The site considered here, on the N-terminal Ras-GEF domain of Ras guanine nucleotide exchange factor R from Dictyostelium discoideum, poses a problem of mixed chemistry. Its helices set greasy side chains beside charged and polar ones, so an antibody Fv must cover the former while giving the latter either partners or access to water.

Target: GRYVPKAGTLNKLISALTQDNKHDISRYTKTFLLTYQSFTNPWKLMEKLIQRYNVPLDEKPDVRATTQLRVVSFMQTWIERNFNDFDDQLIGQLKEFRTRLLMDNNNDLAVILGGLIKKKE

Starting antibody: VH: QVQLQQSGPRLVRPSQTLSLTCAISGDSISSSNIYWSWIRQSPSRGLEWLGRTYYYGRWYNEYAVSVKSRITVNPDTSRNQFTLQLNSVTPEDTALYYCARMDTSGTDNYRDYWGQGTLVTVSS VL: QSALTQPASVSGSPGQSITISCTGTSSMAALLDLLTWYQQHPDKAPKVLLYYLDTRPSGVSSRFSGSKSGNTASLTISGLQAEDQADYHCSSIDLDRKLVFGGGTKLTVL

The predicted pose of the binder on its target:
């Protein structure tokens, strides 16, 4: 049988995928996307990615900005590689998240996310 | 209306330090969401970002890997200016140097403002 | 090495349309939505021509348009005019939000 990680382990995996690190992010992301539905689902993954965007306010500004960019870049790779994971409900969550990005004055990220939404529609 | 005025020497000998100054008018160097940046341009490498300084509760610096060991970008809040120091220069550092104000918020219609450029030649 | 690749030169005749490409690595694909095109005339600083891939600042002619396909962004200049003769640079950020420039393209109007 396959190991099913607990919620805390999923948080660690998401954190690793969105941090500045010395690993090959592209290979790590590809492997995660091939296997993640064995232990979670697209809706939970989206929820955790959006939670990761909420970087603590006392964090260094470059770390916050880099983490937030990597969350959205992960979403782009996810929709490109696993297009069929994105049903109408998940697209609705992306649209809500884009509104949040605009309210936070994260216009660069909102532009990226808008392009992903347009691709699916 | 934001303007950036550059000054500094145009000829520097190899192994010496290149020093340039960028004076800011129409904005404060301590403005939030602004990167105060140095970019250079040469025929062989085109435009090349060197580094930046910015204020977020305190001053932060970020540098391009290619020059990280030799570069310092310093704010001078009393004169509303920032400087570039590039140590141990070689003829490969010969380039047209620009300072620039770059908005990190994405809300500015112009996105950036550039100085007039300073051509620095490194030769014996 | 720049992560953004441009042709060294392109040329066209007045009235024609031309396209200048800017190709990123696969990791740059999402970041092409943040692409800025600069126009640079001799002895002048670069000037923003388009930002966010296809948005024109006020005062920039509708003859300039931007697009992307896959890992390649394109600047299209329609109705080519003599004053369009200039260097054109693409720019975006990498995943560490550091600024990256293409190698530049010299446009000659014949």
């Amino acid at each position: 049988g396959r190991y099913v990680p607990k919620a805390g382990t999923l948080n660690k995996l998401i954190s690793a995928l969105t941090q500045d690190n010395k690993h090959d992010i592209s290979r790590y992301t590809k492997t995660f996307l091939l296997t993640y539905q064995s232990f979670t689902n697209p809706w939970k993954l989206m929820e955790k990615l959006i939670q990761r965007y909420n970087v603590p306010l006392d964090e260094k500004p470059d770390v916050r900005a880099t983490t937030q960019l990597r969350v959205v870049s992960f979403m782009q790779t996810w929709i490109e590689r696993n297009f069929n994971d994105f049903d109408d409900q998940l697209i609705g969550q992306l649209k809500e998240f884009r509104t949040r990005l605009l309210m936070d004055n994260n216009n660069d990220l909102a532009v990226i996310l808008g392009g992903l939404i347009k691709k699916k529609e | 209306q934001v303007q950036l005025q550059q000054s500094g020497p145009r000829l520097v000998r190899p192994s010496q330090t290149l020093s340039l100054t960028c004076a800011i008018s129409g904005d404060s160097i301590s403005s939030s969401n602004i990167y105060w940046s140095w970019i250079r341009q040469s025929p062989s490498r085109g435009l090349e970002w060197l580094g930046r300084t910015y204020y977020y509760g305190r001053w932060y610096n970020e540098y391009a890997v290619s020059v990280k060991s030799r570069i310092t970008v310093n704010p001078d809040t009393s004169r509303n200016q920032f400087t570039l120091q590039l140590n141990s220069v070689t003829p490969e550092d010969t380039a047209l140097y620009y300072c620039a104000r770059m908005d990190t918020s994405g809300t500015d219609n112009y996105r950036d403002y550039w100085g007039q450029g300073t051509l620095v030649t490194v030769s014996s | 090495q720049s992560a953004l690749t441009q042709p060294a030169s392109v040329s066209g005749s007045p009235g024609q349309s031309i396209t200048i490409s800017c190709t990123g690595t696969s990791s740059m694909a999402a970041l092409l939505d943040l692409l800025t095109w600069y126009q640079q005339h001799p002895d002048k600083a670069p000037k923003v021509l388009l930002y966010y891939l296809d948005t024109r600042p006020s005062g920039v002619s509708s003859r300039f348009s931007g697009s992307k396909s896959g890992n390649t962004a394109s600047l299209t200049i329609s109705g080519l005019q003599a004053e369009d003769q200039a260097d054109y640079h693409c720019s975006s950020i990498d995943l560490d939000r550091k600024l990256v420039f293409g190698g530049g393209t010299k446009l000659t109007v014949l």

All structures and binding outcomes here are computational estimates, and none has been measured. Numbering is sequential along each chain. Antibody residues are marked VH or VL, and the rest belong to the target. Each mutant is made from, and compared with, the working design, meaning the best so far.

Q: Will the target be bound less tightly after changing VL aspartate 96 to glutamate?

A: No, about equally tightly, by prediction. VL Asp96 forms a salt bridge with Arg70 but lies near the like charge of Asp20. The longer glutamate leaves both and hydrogen-bonds to Asn21. Losing an attraction and a repulsion may even out, and the change is not kept.

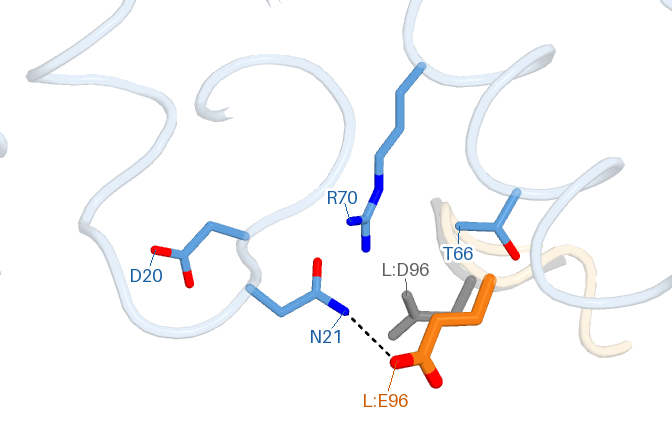
VL aspartate 96 (gray) to glutamate (orange), with target Asp20, Asn21 and Arg70 in blue. Throughout, dashed lines are the polar contacts of just the one model drawn; some don't hold up in repeat predictions, and the text doesn't count them.

Q: Should I worry that changing VL alanine 30 to proline might wreck binding?

A: No, it is predicted to enhance it. In CDR-L1, alanine rests against Gln76 and bonds to it through the backbone. Proline gives up that hydrogen bond but touches both Ser73 and Gln76, while VL Ile93 gains contact with Leu69 and VL Arg97 with Thr66. The compact ring may fit the helix and steady the loop. It enters the working design.

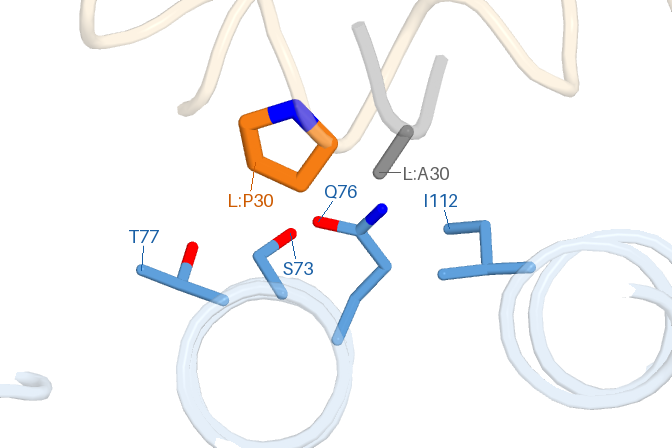
VL alanine 30 to proline, with target Ser73 and Gln76.

Q: Could you say whether VH serine 105 to asparagine is a favorable change?

A: It is predicted to be neutral. Either residue at this CDR-H3 position bonds to Asn107 through its backbone, which may explain why the side chain matters little. A salt bridge appears between VL Arg97 and Asp108 without evident benefit, and serine stays.

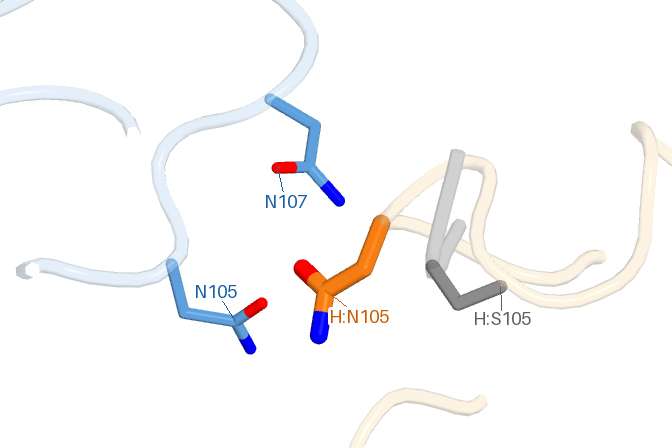
VH serine 105 to asparagine, with target Asn105 and Asn107.

Q: Will binding weaken on changing VL aspartate 33 to phenylalanine and VL arginine 97 to glutamine?

A: No, computed binding is about the same. Phenylalanine keeps the aspartate's contact with Ile112 and adds Gln76 and Gly115. Glutamine still meets Ala65 but loses the arginine's packing and hydrogen bond with Thr66. A gain could be hiding a loss, but the pair cannot show that. Neither is kept.

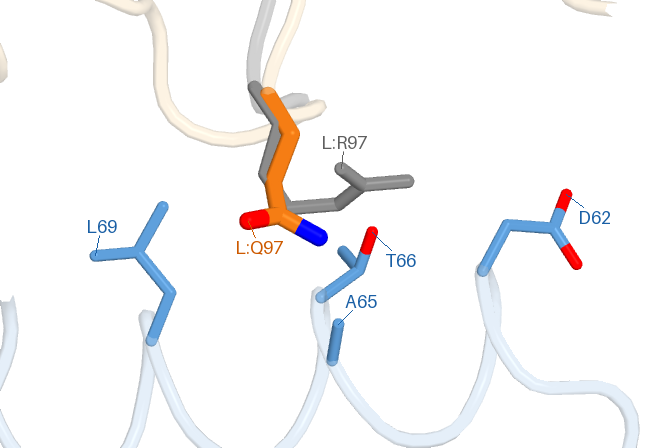
VL arginine 97 to glutamine, with target Ala65 and Thr66.

Q: Is there reason to fear changing VL arginine 97 to serine?

A: Yes, binding is predicted to become far worse. Arginine reaches from CDR-L3 to Ala65 and Thr66, whereas the serine mutant cannot be placed reliably on the target. Since glutamine is tolerated in the previous pair, length may matter more than charge here. Arginine stays.

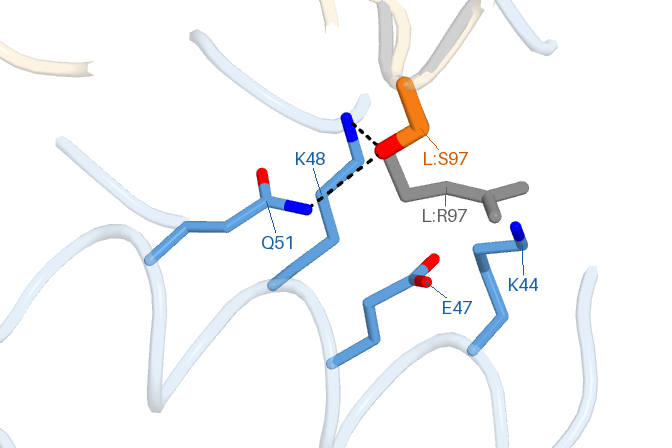
VL arginine 97 to serine, with the old binder laid onto the new pose and target Lys44, Glu47, Lys48 and Gln51 drawn.

Q: Is VL proline 30 to asparagine favorable for binding?

A: No, the prediction is unfavorable. Asparagine keeps Gln76 and hydrogen-bonds to Glu80, but lets go of Ser73. The antibody shifts, making new VH contacts while VH Tyr60 leaves Pro61 and VH Ser105 loses its bond to Asn107. This suggests that proline helps seat the whole Fv, and it is retained.

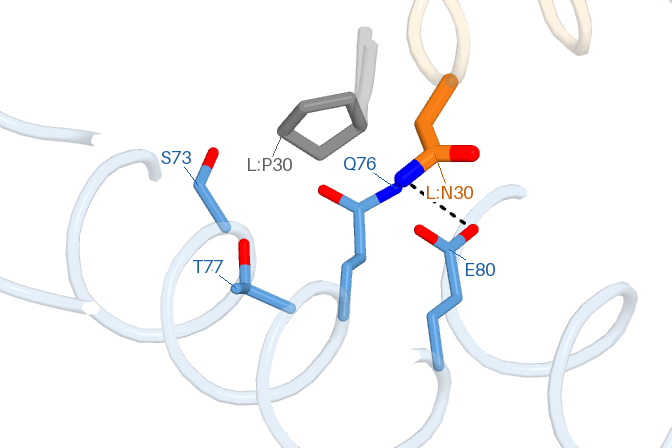
VL proline 30 to asparagine, with target Ser73, Gln76 and Glu80.

Q: Will the target be held less tightly after changing VL aspartate 33 to asparagine?

A: No, more tightly, according to the model. Both residues lie against Ile112, but the amide also donates a hydrogen bond to its backbone, which a charged carboxylate cannot do. Framework residue VL Lys68 gains a salt bridge with Glu80. Removing a charge beside a hydrophobic patch plausibly helps too. The change is carried forward.

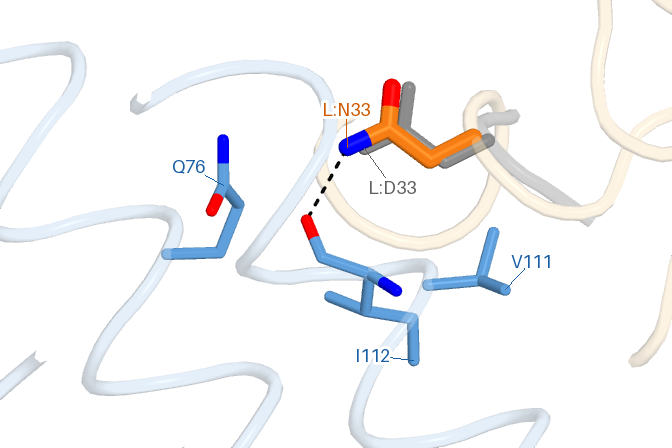
VL aspartate 33 to asparagine, with target Val111 and Ile112.

Q: Should I be concerned about changing VH serine 105 to asparagine together with VL threonine 55 to arginine?

A: No, predicted binding improves slightly. The backbone bond to Asn107 persists, and the arginine in CDR-L2 just brushes Val111, where threonine has no steady contact. These contacts hardly explain the gain. The VH change alone is neutral in an earlier design, but neither is isolated in this one. Both join the working design.

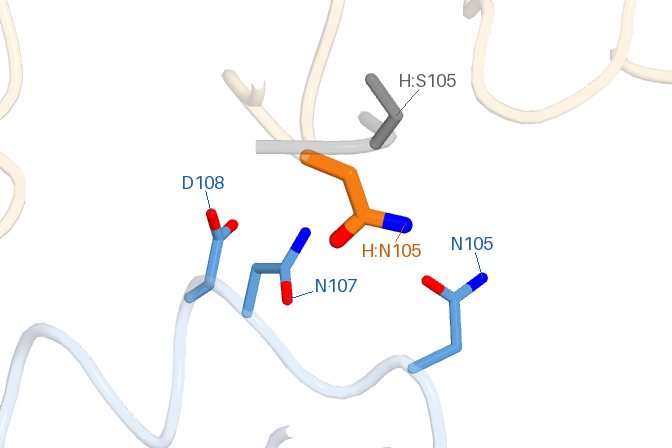
VH serine 105 to asparagine, with target Asn105, Asn107 and Asp108.

Q: Would VH serine 32 to threonine, with VH threonine 107 to glycine, be favorable?

A: Neither favorable nor harmful, as modelled. VH position 32 has no lasting contact either way, and VH position 107 only grazes Asn107 before and after. VH Asn105 gains bonds to the target backbone without a net benefit, and the pair is dropped.

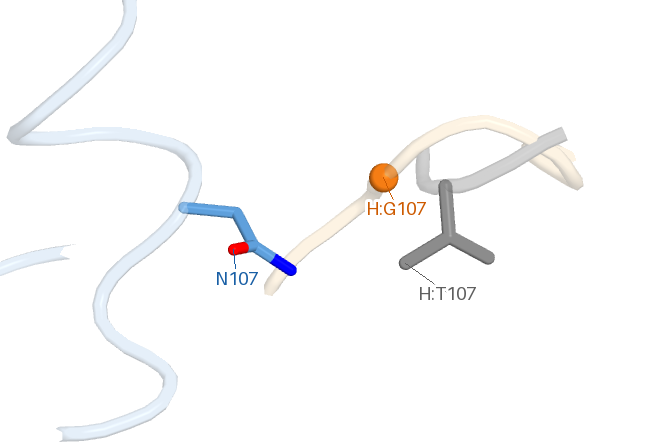
VH threonine 107 to glycine, with target Asn107.

Q: Does the grip loosen on changing VL asparagine 33 to leucine?

A: No, it is expected to stay about as tight. Leucine loses the bond to the Ile112 backbone, and the VL Lys68 salt bridge goes too, but it spreads over Gln76, Ile112 and Gly115. Broader packing seems to make up for the polar contacts. Asparagine remains.

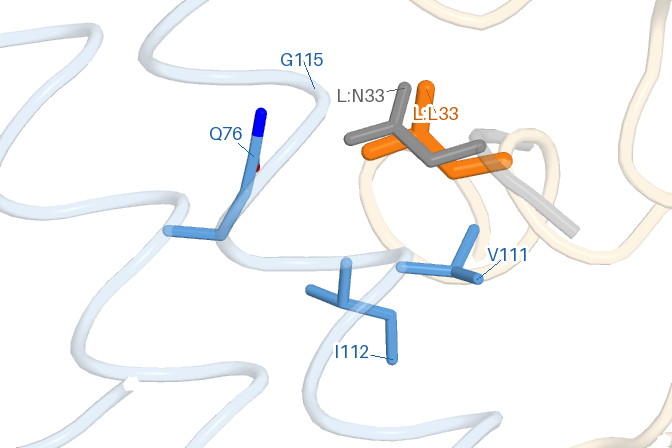
VL asparagine 33 to leucine, with target Gln76, Ile112 and Gly115.

Q: Might VL asparagine 33 to proline, plus VL arginine 55 to glutamate, spoil binding?

A: No, the pair seems to leave predicted binding alone. Proline trades the backbone bond for packing against Val111 as well as Ile112, while glutamate loses the arginine's faint touch on Val111. Tolerance of a charge reversal suggests that VL position 55 is peripheral, though the changes could offset each other. Neither is adopted.

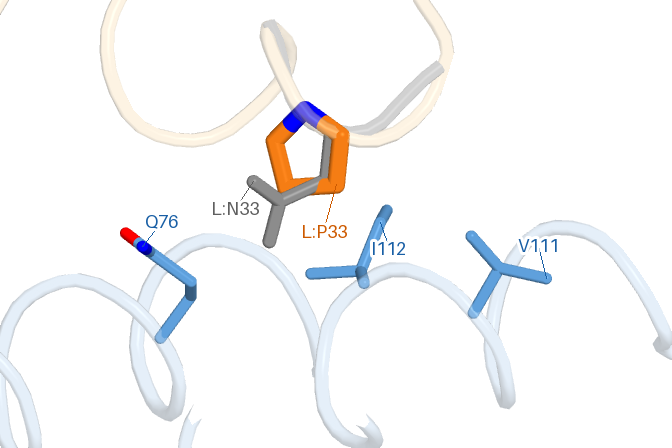
VL asparagine 33 to proline, with target Val111 and Ile112.

Q: Could you tell me whether VL proline 30 to leucine favors binding?

A: No, it is computed to be strongly unfavorable. Leucine keeps Ser73 and Gln76, adds Thr77 and restores the backbone bond to Gln76. Further along the loop, however, VL Asn33 loses Ile112 and VL Leu34 loses Val111. The bulkier residue may lever CDR-L1 off the hydrophobic patch, so its extra contacts come at a cost. Proline stays.

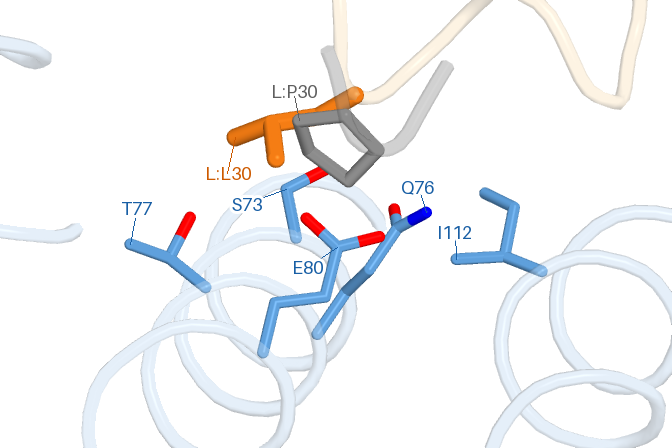
VL proline 30 to leucine, with target Ser73, Gln76, Thr77 and Ile112.

Q: Will binding be weaker after changing VH threonine 107 to serine?

A: No, it is predicted to be much the same. Removing the methyl group ends a marginal contact with Asn107, while neighboring VH Gly106 gains a backbone bond to Asp108. This side chain again appears to contribute little, and the working design is unchanged.

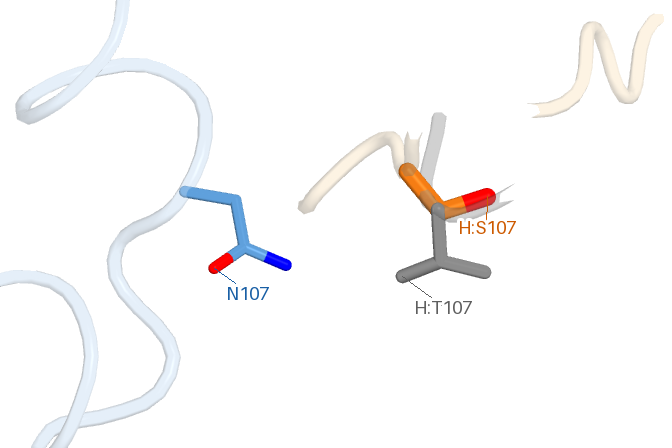
VH threonine 107 to serine, with target Asn107.

Q: Should changing VL leucine 34 to arginine worry me?

A: Yes, binding is predicted to worsen. Leucine nestles against Asp108, Val111 and Ile112. Arginine forms a salt bridge with Asp108 and still touches Ile112, but it leaves Val111, and VL Asn33 loses its hydrogen bond. The charge pair apparently cannot repay the disturbed hydrophobic fit, and leucine is kept.

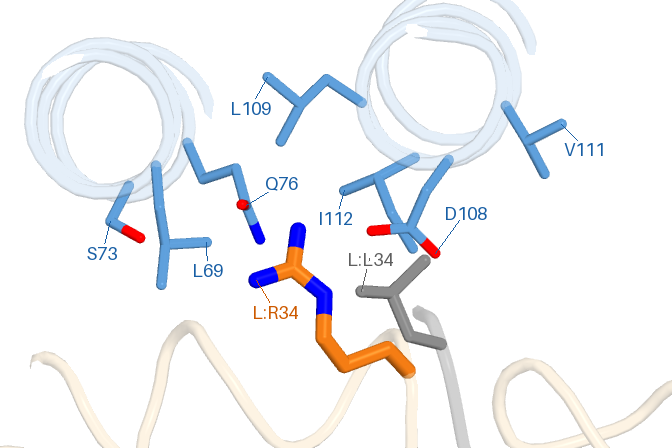
VL leucine 34 to arginine, with target Asp108, Val111 and Ile112.

Q: Is it favorable to change VL serine 27 to tyrosine and VL leucine 31 to isoleucine?

A: The modelled effect is neutral. Serine skims Ile25 and Ser26, whereas tyrosine leans on Lys22. Leucine contacts Leu69, whereas isoleucine turns to Ile112. Elsewhere VL Arg97 loses its hydrogen bond to Thr66. Contacts seem merely redistributed, and neither change is kept.

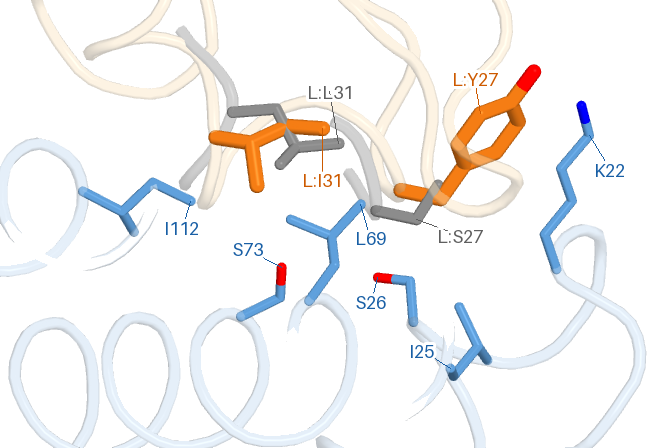
VL serine 27 to tyrosine and VL leucine 31 to isoleucine, with target Lys22, Leu69 and Ile112.

The best design overall carries VL Pro30, VL Asn33, VL Arg55 and VH Asn105. It is predicted to bind far better than the start, with a confidently modelled interface.

Final antibody: VH: QVQLQQSGPRLVRPSQTLSLTCAISGDSISSSNIYWSWIRQSPSRGLEWLGRTYYYGRWYNEYAVSVKSRITVNPDTSRNQFTLQLNSVTPEDTALYYCARMDTNGTDNYRDYWGQGTLVTVSS VL: QSALTQPASVSGSPGQSITISCTGTSSMAPLLNLLTWYQQHPDKAPKVLLYYLDRRPSGVSSRFSGSKSGNTASLTISGLQAEDQADYHCSSIDLDRKLVFGGGTKLTVL

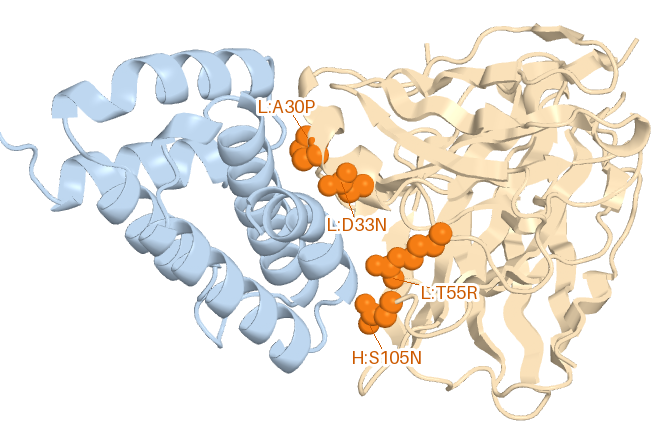
The final complex, with the target pale blue, the antibody pale orange and side chains that differ from the start as orange spheres.

The predictions favor an interface carried mainly by VL. In CDR-L1 they prefer a compact, rigid proline at VL position 30 against Ser73 and Gln76, and leucine at VL position 34 on Val111 and Ile112. VL position 33 appears to want an uncharged residue that either bonds to the Ile112 backbone or packs around it. In CDR-L3, VL position 97 seems to need a long side chain that reaches Ala65, with arginine also engaging Thr66.

Around these, VL Tyr52 bonds to Asp108, VL Asp96 pairs with Arg70, VL Leu31 and VL Ile93 cover Leu69, and VH Tyr60 rests on Pro61, though none is shown to be essential. The VH side chains tried appear to matter little. The predictions argue against asparagine or leucine at VL position 30, aspartate at VL position 33, serine at VL position 97, and trading hydrophobic fit for a salt bridge at VL position 34.